# Nanobody substitutions against a DUF6455 protein

The target was the DUF6455 domain-containing protein from Marivivens.

Target sequence: MSFVSQVIDRVREHARIDAEVDNLDVNDLNGLGLTRGEMRNIAHMPQEQIDRMEKMAGVFDVKVDSLRASGEQVEVVRRCACCGENGACKSALANGASAEEMTFCPNASTYRAHRNG

Starting nanobody (both chains numbered sequentially, without antibody numbering): QVQLVESGGGVVQTGDSLMLSCTVSGHTSSVHAAGWFRQTPRKQREFVAAILWLIDLKIYGNSVKGRFTVSRDNAKNMVYLRMNSLKPEDTAVYFCAVKTSFGLLVQKESDYDYWGQGTQVTVSS

Modelled complex:
């Protein structure tokens, strides 16, 4: 019962998220440079994936929030949310791979350009 | 531990503008979103506005859309609520809150992890 209740709560949470994505004004999505589908991918990112994105940026001495000033923050998040390289990302970070070894990452060139923080 | 302190409340007249500030301190790197809520006596807290850090998305309650603007200043660890065209029905205690996980779910009290003590806004006729 308690485990089943947790599953039901998670399903309800996902439905709430989808409803919020569906309710976003198209002008707000356009202002961010996102399709509704891309926003849905971002909205469902697990915290683990967000933490991994921040850890990857950290390999290049970059904080993702600092990219707000250059207007690149949303694109970095979008690329990570839509990325098919989660396994490679996990492995490279677990093995302590260097910035030079992160060519698989769709954000690597952006991070490299902003190296130093 | 994240601490929040609201300021900028006061007594104003209908049609006036006011800006509220929320100072965020402590483990600020864990914050992913901030929101503003308001409460009158005998009512539950009403969602006013929120801003999400990761994608700079701003979400507004229907009663304040077009009149209020939420914003943030990362260098100062500040969140702001600019309130224009104030009405007597905007009279309330305004609270800021922060969320330590990313998500679009920002319109309920239960979506937030830390709360300030509130600041009074009174709009007279």
């Amino acid at each position: 019962m308690s485990f089943v209740s947790q599953v039901i709560d998670r399903v309800r949470e996902h439905a709430r998220i989808d409803a919020e994505v569906d309710n976003l004004d198209v002008n707000d999505l356009n202002g961010l440079g996102l399709t509704r589908g891309e926003m849905r991918n971002i909205a469902h990112m697990p915290q683990e994936q967000i933490d991994r994105m921040e850890k990857m940026a950290g390999v290049f001495d970059v904080k993702v929030d600092s990219l707000r000033a250059s207007g690149e923050q949303v694109e970095v998040v979008r690329r990570c949310a839509c990325c098919g390289e989660n396994g490679a990302c996990k492995s490279a970070l677990a093995n302590g791979a260097s910035a030079e070894e992160m060519t698989f990452c769709p954000n690597a060139s952006t991070y490299r350009a902003h190296r130093n923080g | 531990q994240v601490q929040l302190v609201e300021s900028g409340g006061g007594v104003v007249q209908t049609g006036d503008s006011l800006m509220l500030s929320c100072t965020v301190s402590g483990h600020t790197s864990s914050v992913h979103a901030a929101g503003w809520f308001r409460q009158t006596p005998r009512k539950q807290r009403e969602f006013v506005a929120a801003i999400l850090w990761l994608i700079d998305l701003k979400i507004y309650g229907n009663s304040v859309k077009g009149r209020f603007t939420v914003s943030r200043d990362n260098a100062k660890n500040m969140v702001y609520l600019r309130m224009n065209s104030l009405k007597p029905e905007d009279t309330a205690v305004y609270f800021c809150a922060v969320k330590t996980s990313f998500g679009l779910l920002v319109q309920k009290e239960s979506d937030y992890d830390y709360w300030g003590q509130g600041t009074q806004v009174t709009v007279s006729s």

All structures and binding outcomes here come from computation, and none from experiment.

Variant 1. Leu57→Val in CDR2 and Ser101→Arg in CDR3 left computed binding about level with the starting design, the first template. Leu57 had rested against target Leu24 and Leu32, which the shorter valine only grazed, along with Met39. Arg101, like the serine, just brushed target Gln47. The thinner hydrophobic contact carried no evident net cost, and the template was kept.

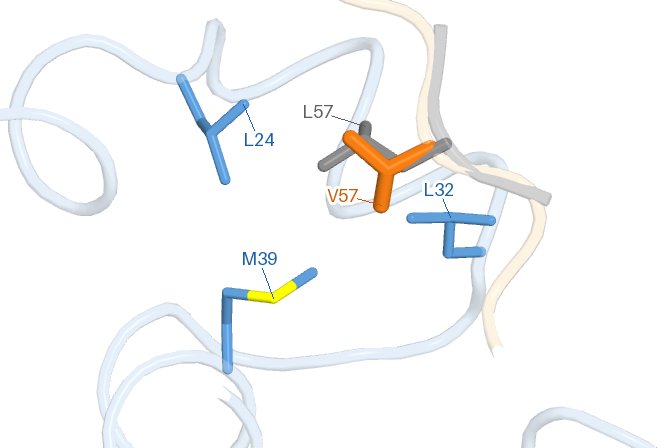
Leu57→Val near target Leu24, Leu32 and Met39, with the old side chain gray, the new one orange and target residues blue. In every panel, a dashed line is a polar contact in that particular model; the description keeps to bonds found in a majority of the models.

Variant 2. With Leu54→Ile in CDR2 and Leu105→Tyr in CDR3, the nanobody was predicted to bind far more weakly. Leu54 had nestled among target Ile50, Met53 and Val77, its backbone hydrogen-bonded to Gln73, while Leu105 lay against target Arg16 and Ile17. The variant could not be placed reliably, so there were no new contacts to show which substitution was responsible.

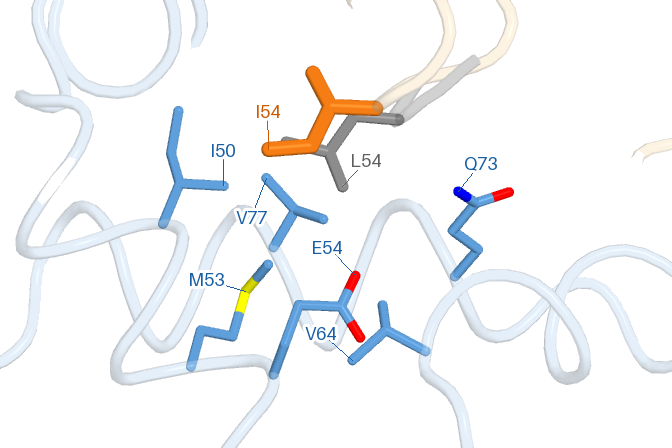
Leu54→Ile with target Ile50, Met53, Val64, Gln73 and Val77.

Variant 3. Phe102→Tyr and Leu104→Asn, both in CDR3, sent computed binding down. Phe102 had covered target Ile42 and Ile50 and made a backbone hydrogen bond to Gln47; tyrosine only leaned on Gln47. Asn104 traded leucine's contacts with target Glu20, Val21 and Ala43 for a hydrogen bond to the Ala43 backbone. That bond and a new salt bridge from binder Lys65 to target Asp28 apparently could not replace the lost nonpolar contact.

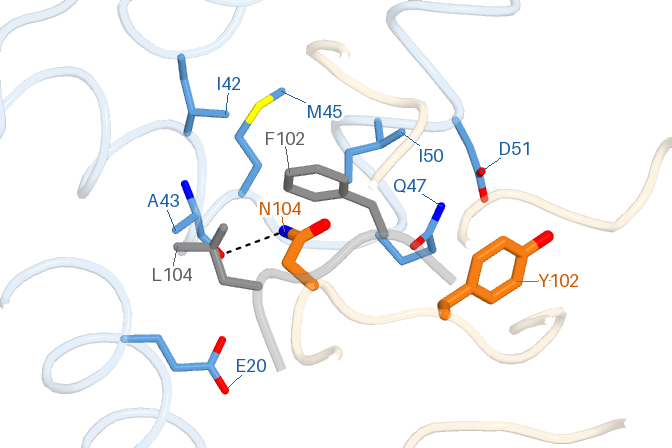
Leu104→Asn and Phe102→Tyr with target Glu20, Ile42, Ala43, Gln47 and Ile50.

Variant 4. Ile55→Lys in CDR2, paired with Leu105→Met, scored far below the template. Ile55 had sat among target Met39, Ile42 and Val77, whereas lysine lay against Leu32 and Val74. Met105 touched target Ile17 and Glu20 instead of Arg16 and Ile17. The nanobody shifted, and its Leu54 left target Ile50 and Met53. Burying a charge among hydrophobic residues is costly, which could explain the movement, though lysine was not tested alone.

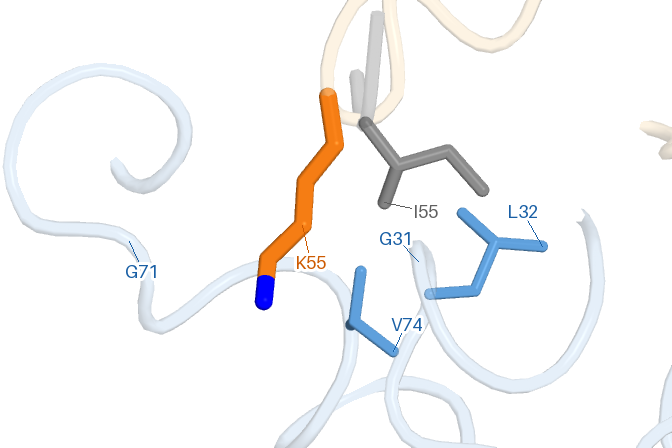
Ile55→Lys near target Leu32 and Val74, with the old binder laid onto the new pose.

Variant 5. The combination of His32→Val in CDR1, Phe102→Tyr and Leu105→Thr was expected to be a weaker binder. Val32 lost histidine's faint contact with target Gln47 and Ile50. Tyr102 hydrogen-bonded to the target's Met45 backbone but again left Ile42 and Ile50, suggesting that its hydroxyl suited this nonpolar patch poorly. The small, polar Thr105 touched target Arg16 and Glu20 but gave up Ile17, and binder Gln107 lost its hydrogen bond to Glu20.

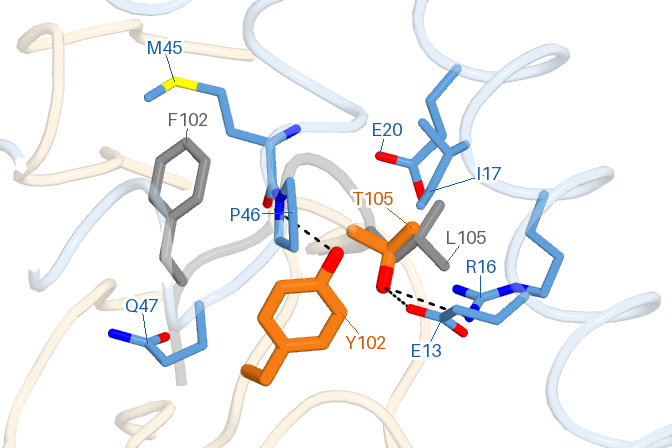
Phe102→Tyr and Leu105→Thr near target Arg16, Ile17, Glu20 and Met45, with the old binder laid onto the new pose.

Variant 6. Ile55→Leu and, in CDR3, Gln107→Arg raised computed binding. Leu55 retained the hydrophobic contacts with target Met39 and Ile42, though not Val77, and binder Leu54 exchanged target Val77 for Val64. Where glutamine had hydrogen-bonded to target Glu20, Arg107 lay along that residue and formed a salt bridge. The charge pair is a plausible source of the gain, but the two substitutions were not separated. Both were carried forward in the new template.

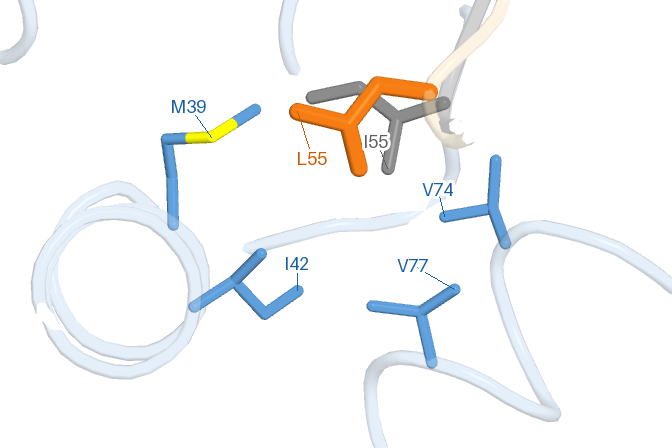
Ile55→Leu with target Met39, Ile42, Val74 and Val77.

Variant 7. Leu54→Ile, joined by Lys99→Arg and Lys108→Arg in CDR3, was predicted to bind worse than the new template. Isoleucine, which branches closer to the backbone than leucine, touched target Val77 in place of Ile50, Met53 and Val64. Position 99 had no lasting target contact with either side chain, and Arg108 lay against target Arg16 as lysine had. The visible change was at position 54, although that did not establish it as the cause.

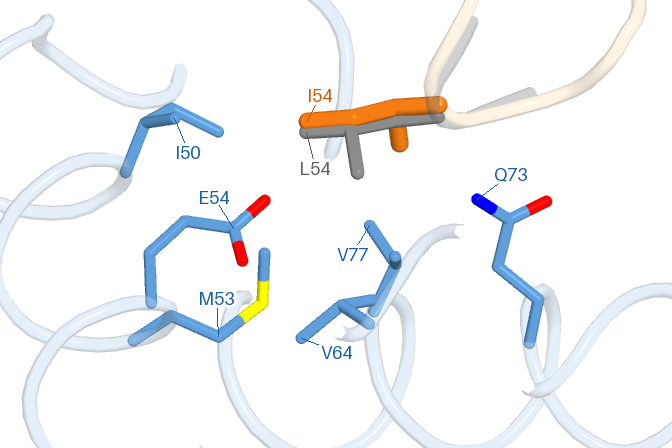
Leu54→Ile with target Ile50, Met53, Val64 and Val77.

Variant 8. Trp53→Tyr in CDR2, together with Leu54→Ile, made little difference to computed binding. Tyr53 lost the backbone hydrogen bond to target Gln73 and only skimmed Asp65 and Arg68. Ile54 now made a backbone bond to Gln73 and rested against target Val64, Asp65 and Gln73, away from Ile50 and Met53. Isoleucine could therefore be tolerated, perhaps because these contacts compensated. The template stayed unchanged.

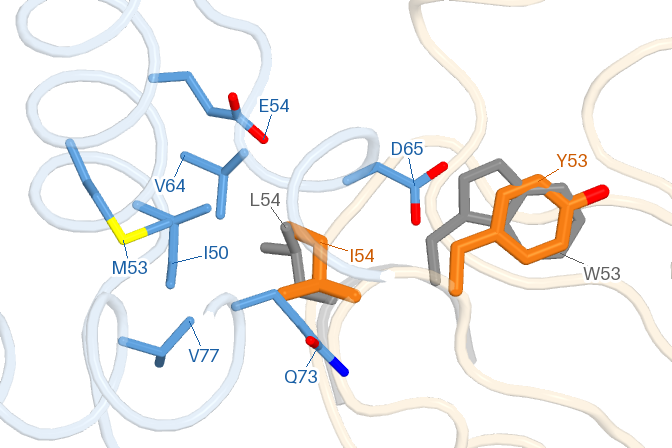
Leu54→Ile and Trp53→Tyr with target Ile50, Met53, Val64, Asp65 and Gln73.

Variant 9. Computed binding went down with Phe102→Asn and Lys108→Tyr. Asn102 kept the backbone hydrogen bond to target Gln47 and touched Gln47 and Ile50, but lost Ile42. Tyr108 stayed against target Arg16 without lysine's like charge, and binder Leu54 slipped from target Ile50, Met53 and Val64 to Val77. Any relief from charge repulsion seemed insufficient, possibly because a small amide replaced a broad hydrophobic ring poorly.

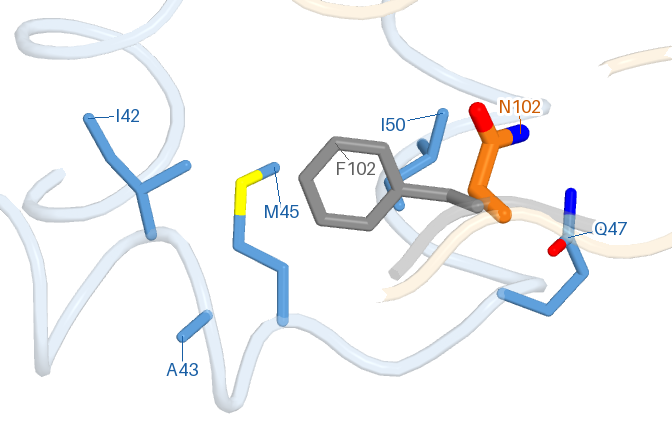
Phe102→Asn with target Ile42, Gln47 and Ile50.

Variant 10. Leu105→Met with Arg107→Lys scored below the template. Met105 preserved the contacts with target Arg16 and Ile17 and added Glu13, while Lys107 still lay along target Glu20 and formed the salt bridge. The contacts did not explain the decline. Methionine and lysine are flexible, and lysine offers fewer hydrogen-bond donors than arginine, but any role for these differences remained conjecture.

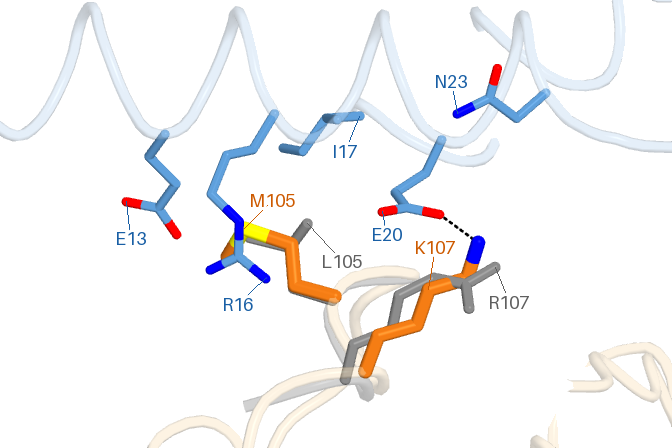
Leu105→Met and Arg107→Lys with target Glu13, Arg16, Ile17 and Glu20.

Variant 11. His32→Ala and Trp53→Tyr gave a design predicted to bind about as well as the template, which was retained. Alanine lost histidine's glancing contacts with target Gln47, Ile50 and Glu54. Tyr53 gave up the backbone hydrogen bond to target Gln73 and only brushed Asp65 and Gln73, while binder Leu54 and Leu55 both reached target Val77. Neither original side chain appeared essential.

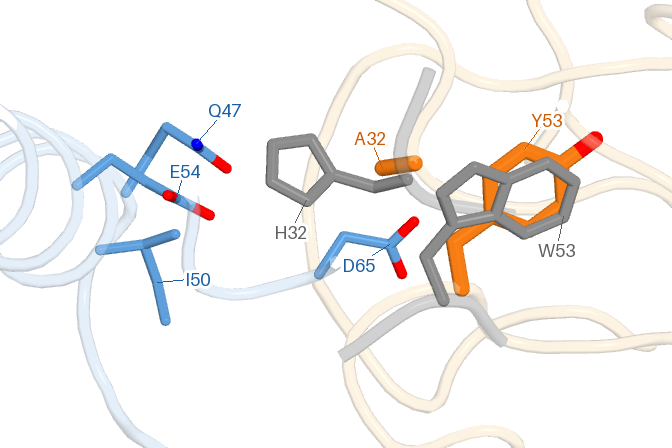
Trp53→Tyr and His32→Ala with target Gln47, Ile50, Glu54 and Asp65.

Variant 12. After Ser101→Pro and Leu104→His, computed binding fell steeply. Proline grazed target Gln47 as serine had. His104 kept only Ala43 of leucine's target partners, losing Glu20 and Val21, and binder Leu54 came away from target Ile50 and Met53. As with asparagine in variant 3, a more polar residue may have fitted poorly at 104, though proline could also have constrained the loop unfavorably.

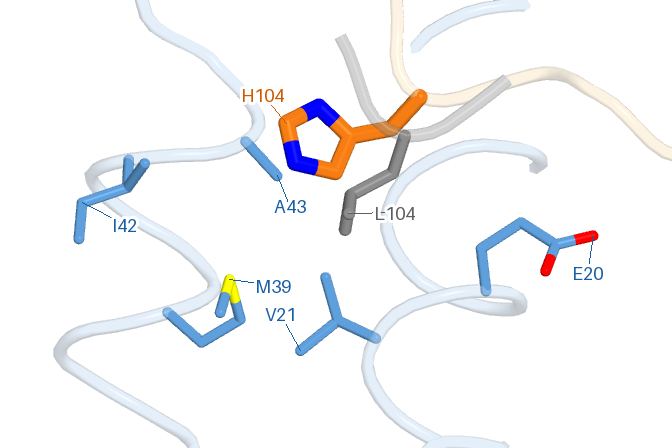
Leu104→His with target Glu20, Val21 and Ala43.

Variant 13. Asp56→Pro and Leu57→Arg in CDR2, plus Ser101→Leu, were expected to make a much weaker binder. Pro56 lay against target Leu32 and Val74, without aspartate's salt bridge to Arg68. Arg57 touched target Leu32 instead of Leu24, and Leu101 settled against Gln47. Binder Leu104 and Arg107 also lost close contact with target Glu20. Removing a charge pair while putting a charge beside a leucine may have unsettled both loops.

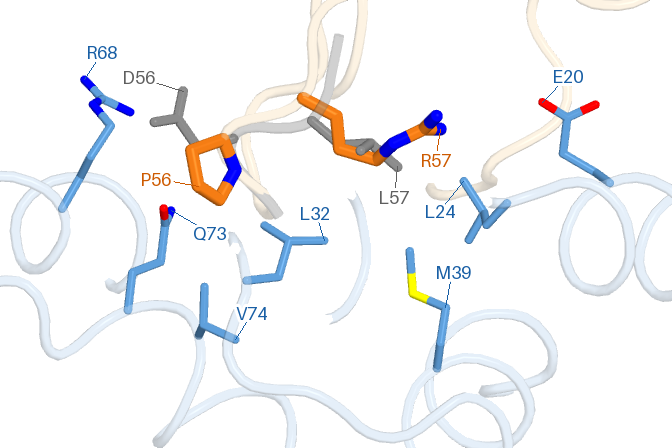
Asp56→Pro and Leu57→Arg with target Leu24, Leu32, Arg68 and Val74.

Variant 14. With Leu52→Ile in CDR2, Trp53→Tyr and Lys108→Arg, the nanobody was predicted to bind more tightly. Position 52 had no persistent target contact before or after. Tyr53 lost the backbone bond to target Gln73 and lightly touched Asp65 and Gln73, while Arg108 remained against target Arg16. These contacts offered no clear explanation. Arginines can stack despite their like charges, and Ile52 might have shaped CDR2, but neither idea was tested separately. All three substitutions entered the template.

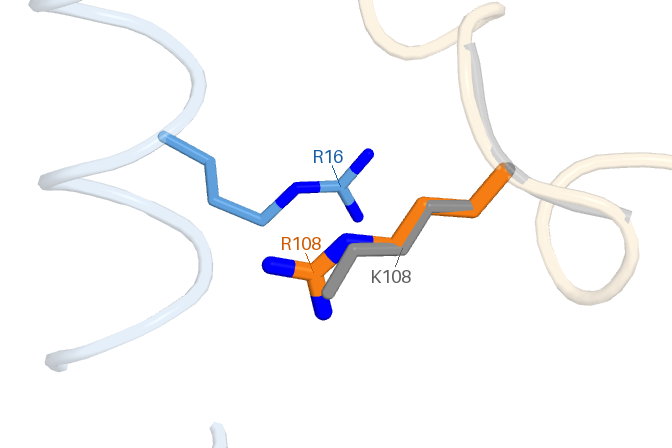
Lys108→Arg beside target Arg16.

Variant 15. Leu57→Ala, Leu105→Phe and Arg108→Trp scored far below the updated template. The original residues had touched target Leu24, Arg16 with Ile17, and Arg16, respectively, but the variant had no dependable placement. Variant 2 had behaved likewise with an aromatic residue at 105, suggesting that a ring crowded this stretch of target helix. Both variants carried other substitutions, so the inference remained tentative.

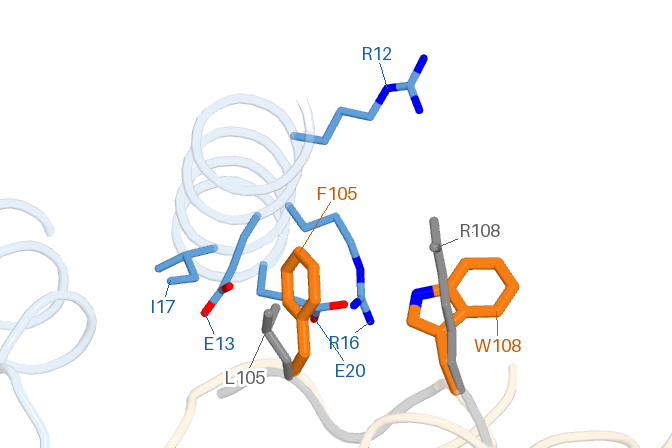
Leu105→Phe and Arg108→Trp near target Arg16 and Ile17, with the variant laid onto the earlier design's pose.

Variant 16. Leu55→Phe, Ser101→Ala and Arg108→Ser were together predicted to bind much worse. Phe55 kept target Met39 and Ile42 and added Leu32 and Val74, but binder Leu54 left target Ile50 and Met53, and binder Leu104 left Glu20. Ala101 lost its slight contact with target Gln47, and Ser108 hardly reached Arg16. The larger ring may have gained contacts by displacing its neighbors, although shortening residue 108 could also have contributed.

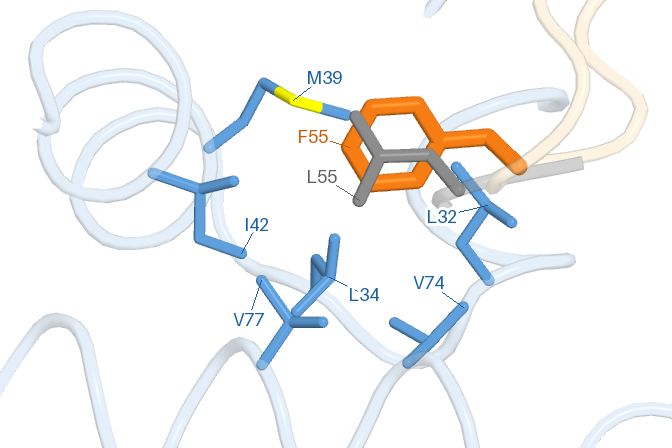
Leu55→Phe with target Leu32, Met39, Ile42 and Val74.

Variant 17. His32→Ser and Tyr53→Phe left computed binding essentially unchanged. Ser32 lost histidine's marginal contacts with target Gln47 and Ile50. Where tyrosine had skimmed target Asp65 and Gln73, Phe53 made a backbone hydrogen bond to Gln73, as did binder Leu54. The added bonds brought no apparent net benefit, and the template stood.

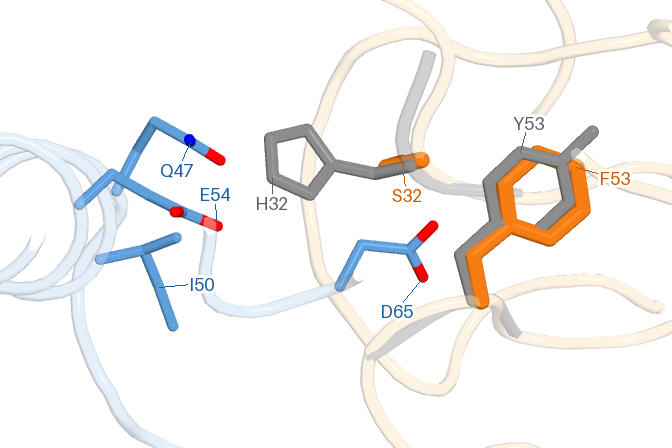
Tyr53→Phe and His32→Ser with target Gln47, Ile50, Glu54 and Asp65.

Variant 14 was the best design overall, carrying Leu52→Ile, Trp53→Tyr, Ile55→Leu, Gln107→Arg and Lys108→Arg. It was predicted to bind far better than the starting nanobody, with a confidently modelled interface.

Final sequence: QVQLVESGGGVVQTGDSLMLSCTVSGHTSSVHAAGWFRQTPRKQREFVAAIIYLLDLKIYGNSVKGRFTVSRDNAKNMVYLRMNSLKPEDTAVYFCAVKTSFGLLVRRESDYDYWGQGTQVTVSS

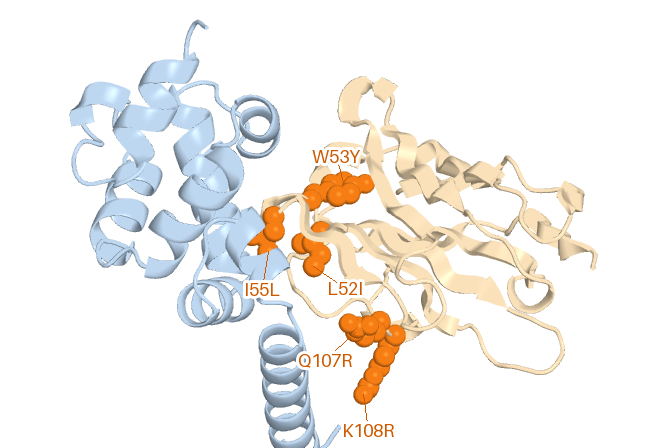
The whole final complex, with the target pale blue, the binder pale orange and side chains that differ from the start as orange spheres.

Against this target, the predictions favored a hydrophobic center built from two loops. In CDR2, Leu54 met target Ile50, Met53 and Val64, Leu55 met Met39 and Ile42, and Leu57 met Leu24. In CDR3, Phe102 covered target Ile42 and Ile50, Leu104 lay against Glu20 and Ala43, and Leu105 against Arg16 and Ile17. Medium-sized aliphatic side chains suited these sites, except at 102, where phenylalanine's nonpolar ring was preferred.

Around that center, the predictions favored complementary charges: binder Asp56 with target Arg68, Arg107 with Glu20, and Asp111 with Arg16. Framework Arg72 and Asn74, never varied, held target Asp65 through a salt bridge and a hydrogen bond. A long basic residue at 108 was accommodated beside target Arg16, while binder position 32 tolerated small residues and 53 accepted different aromatics.

With the caution that substitutions always came in groups, the predictions argued against polar replacements at binder positions 102 and 104, positive charges at 55 and 57, aromatic rings at 55 and 105, and giving up the Asp56 salt bridge.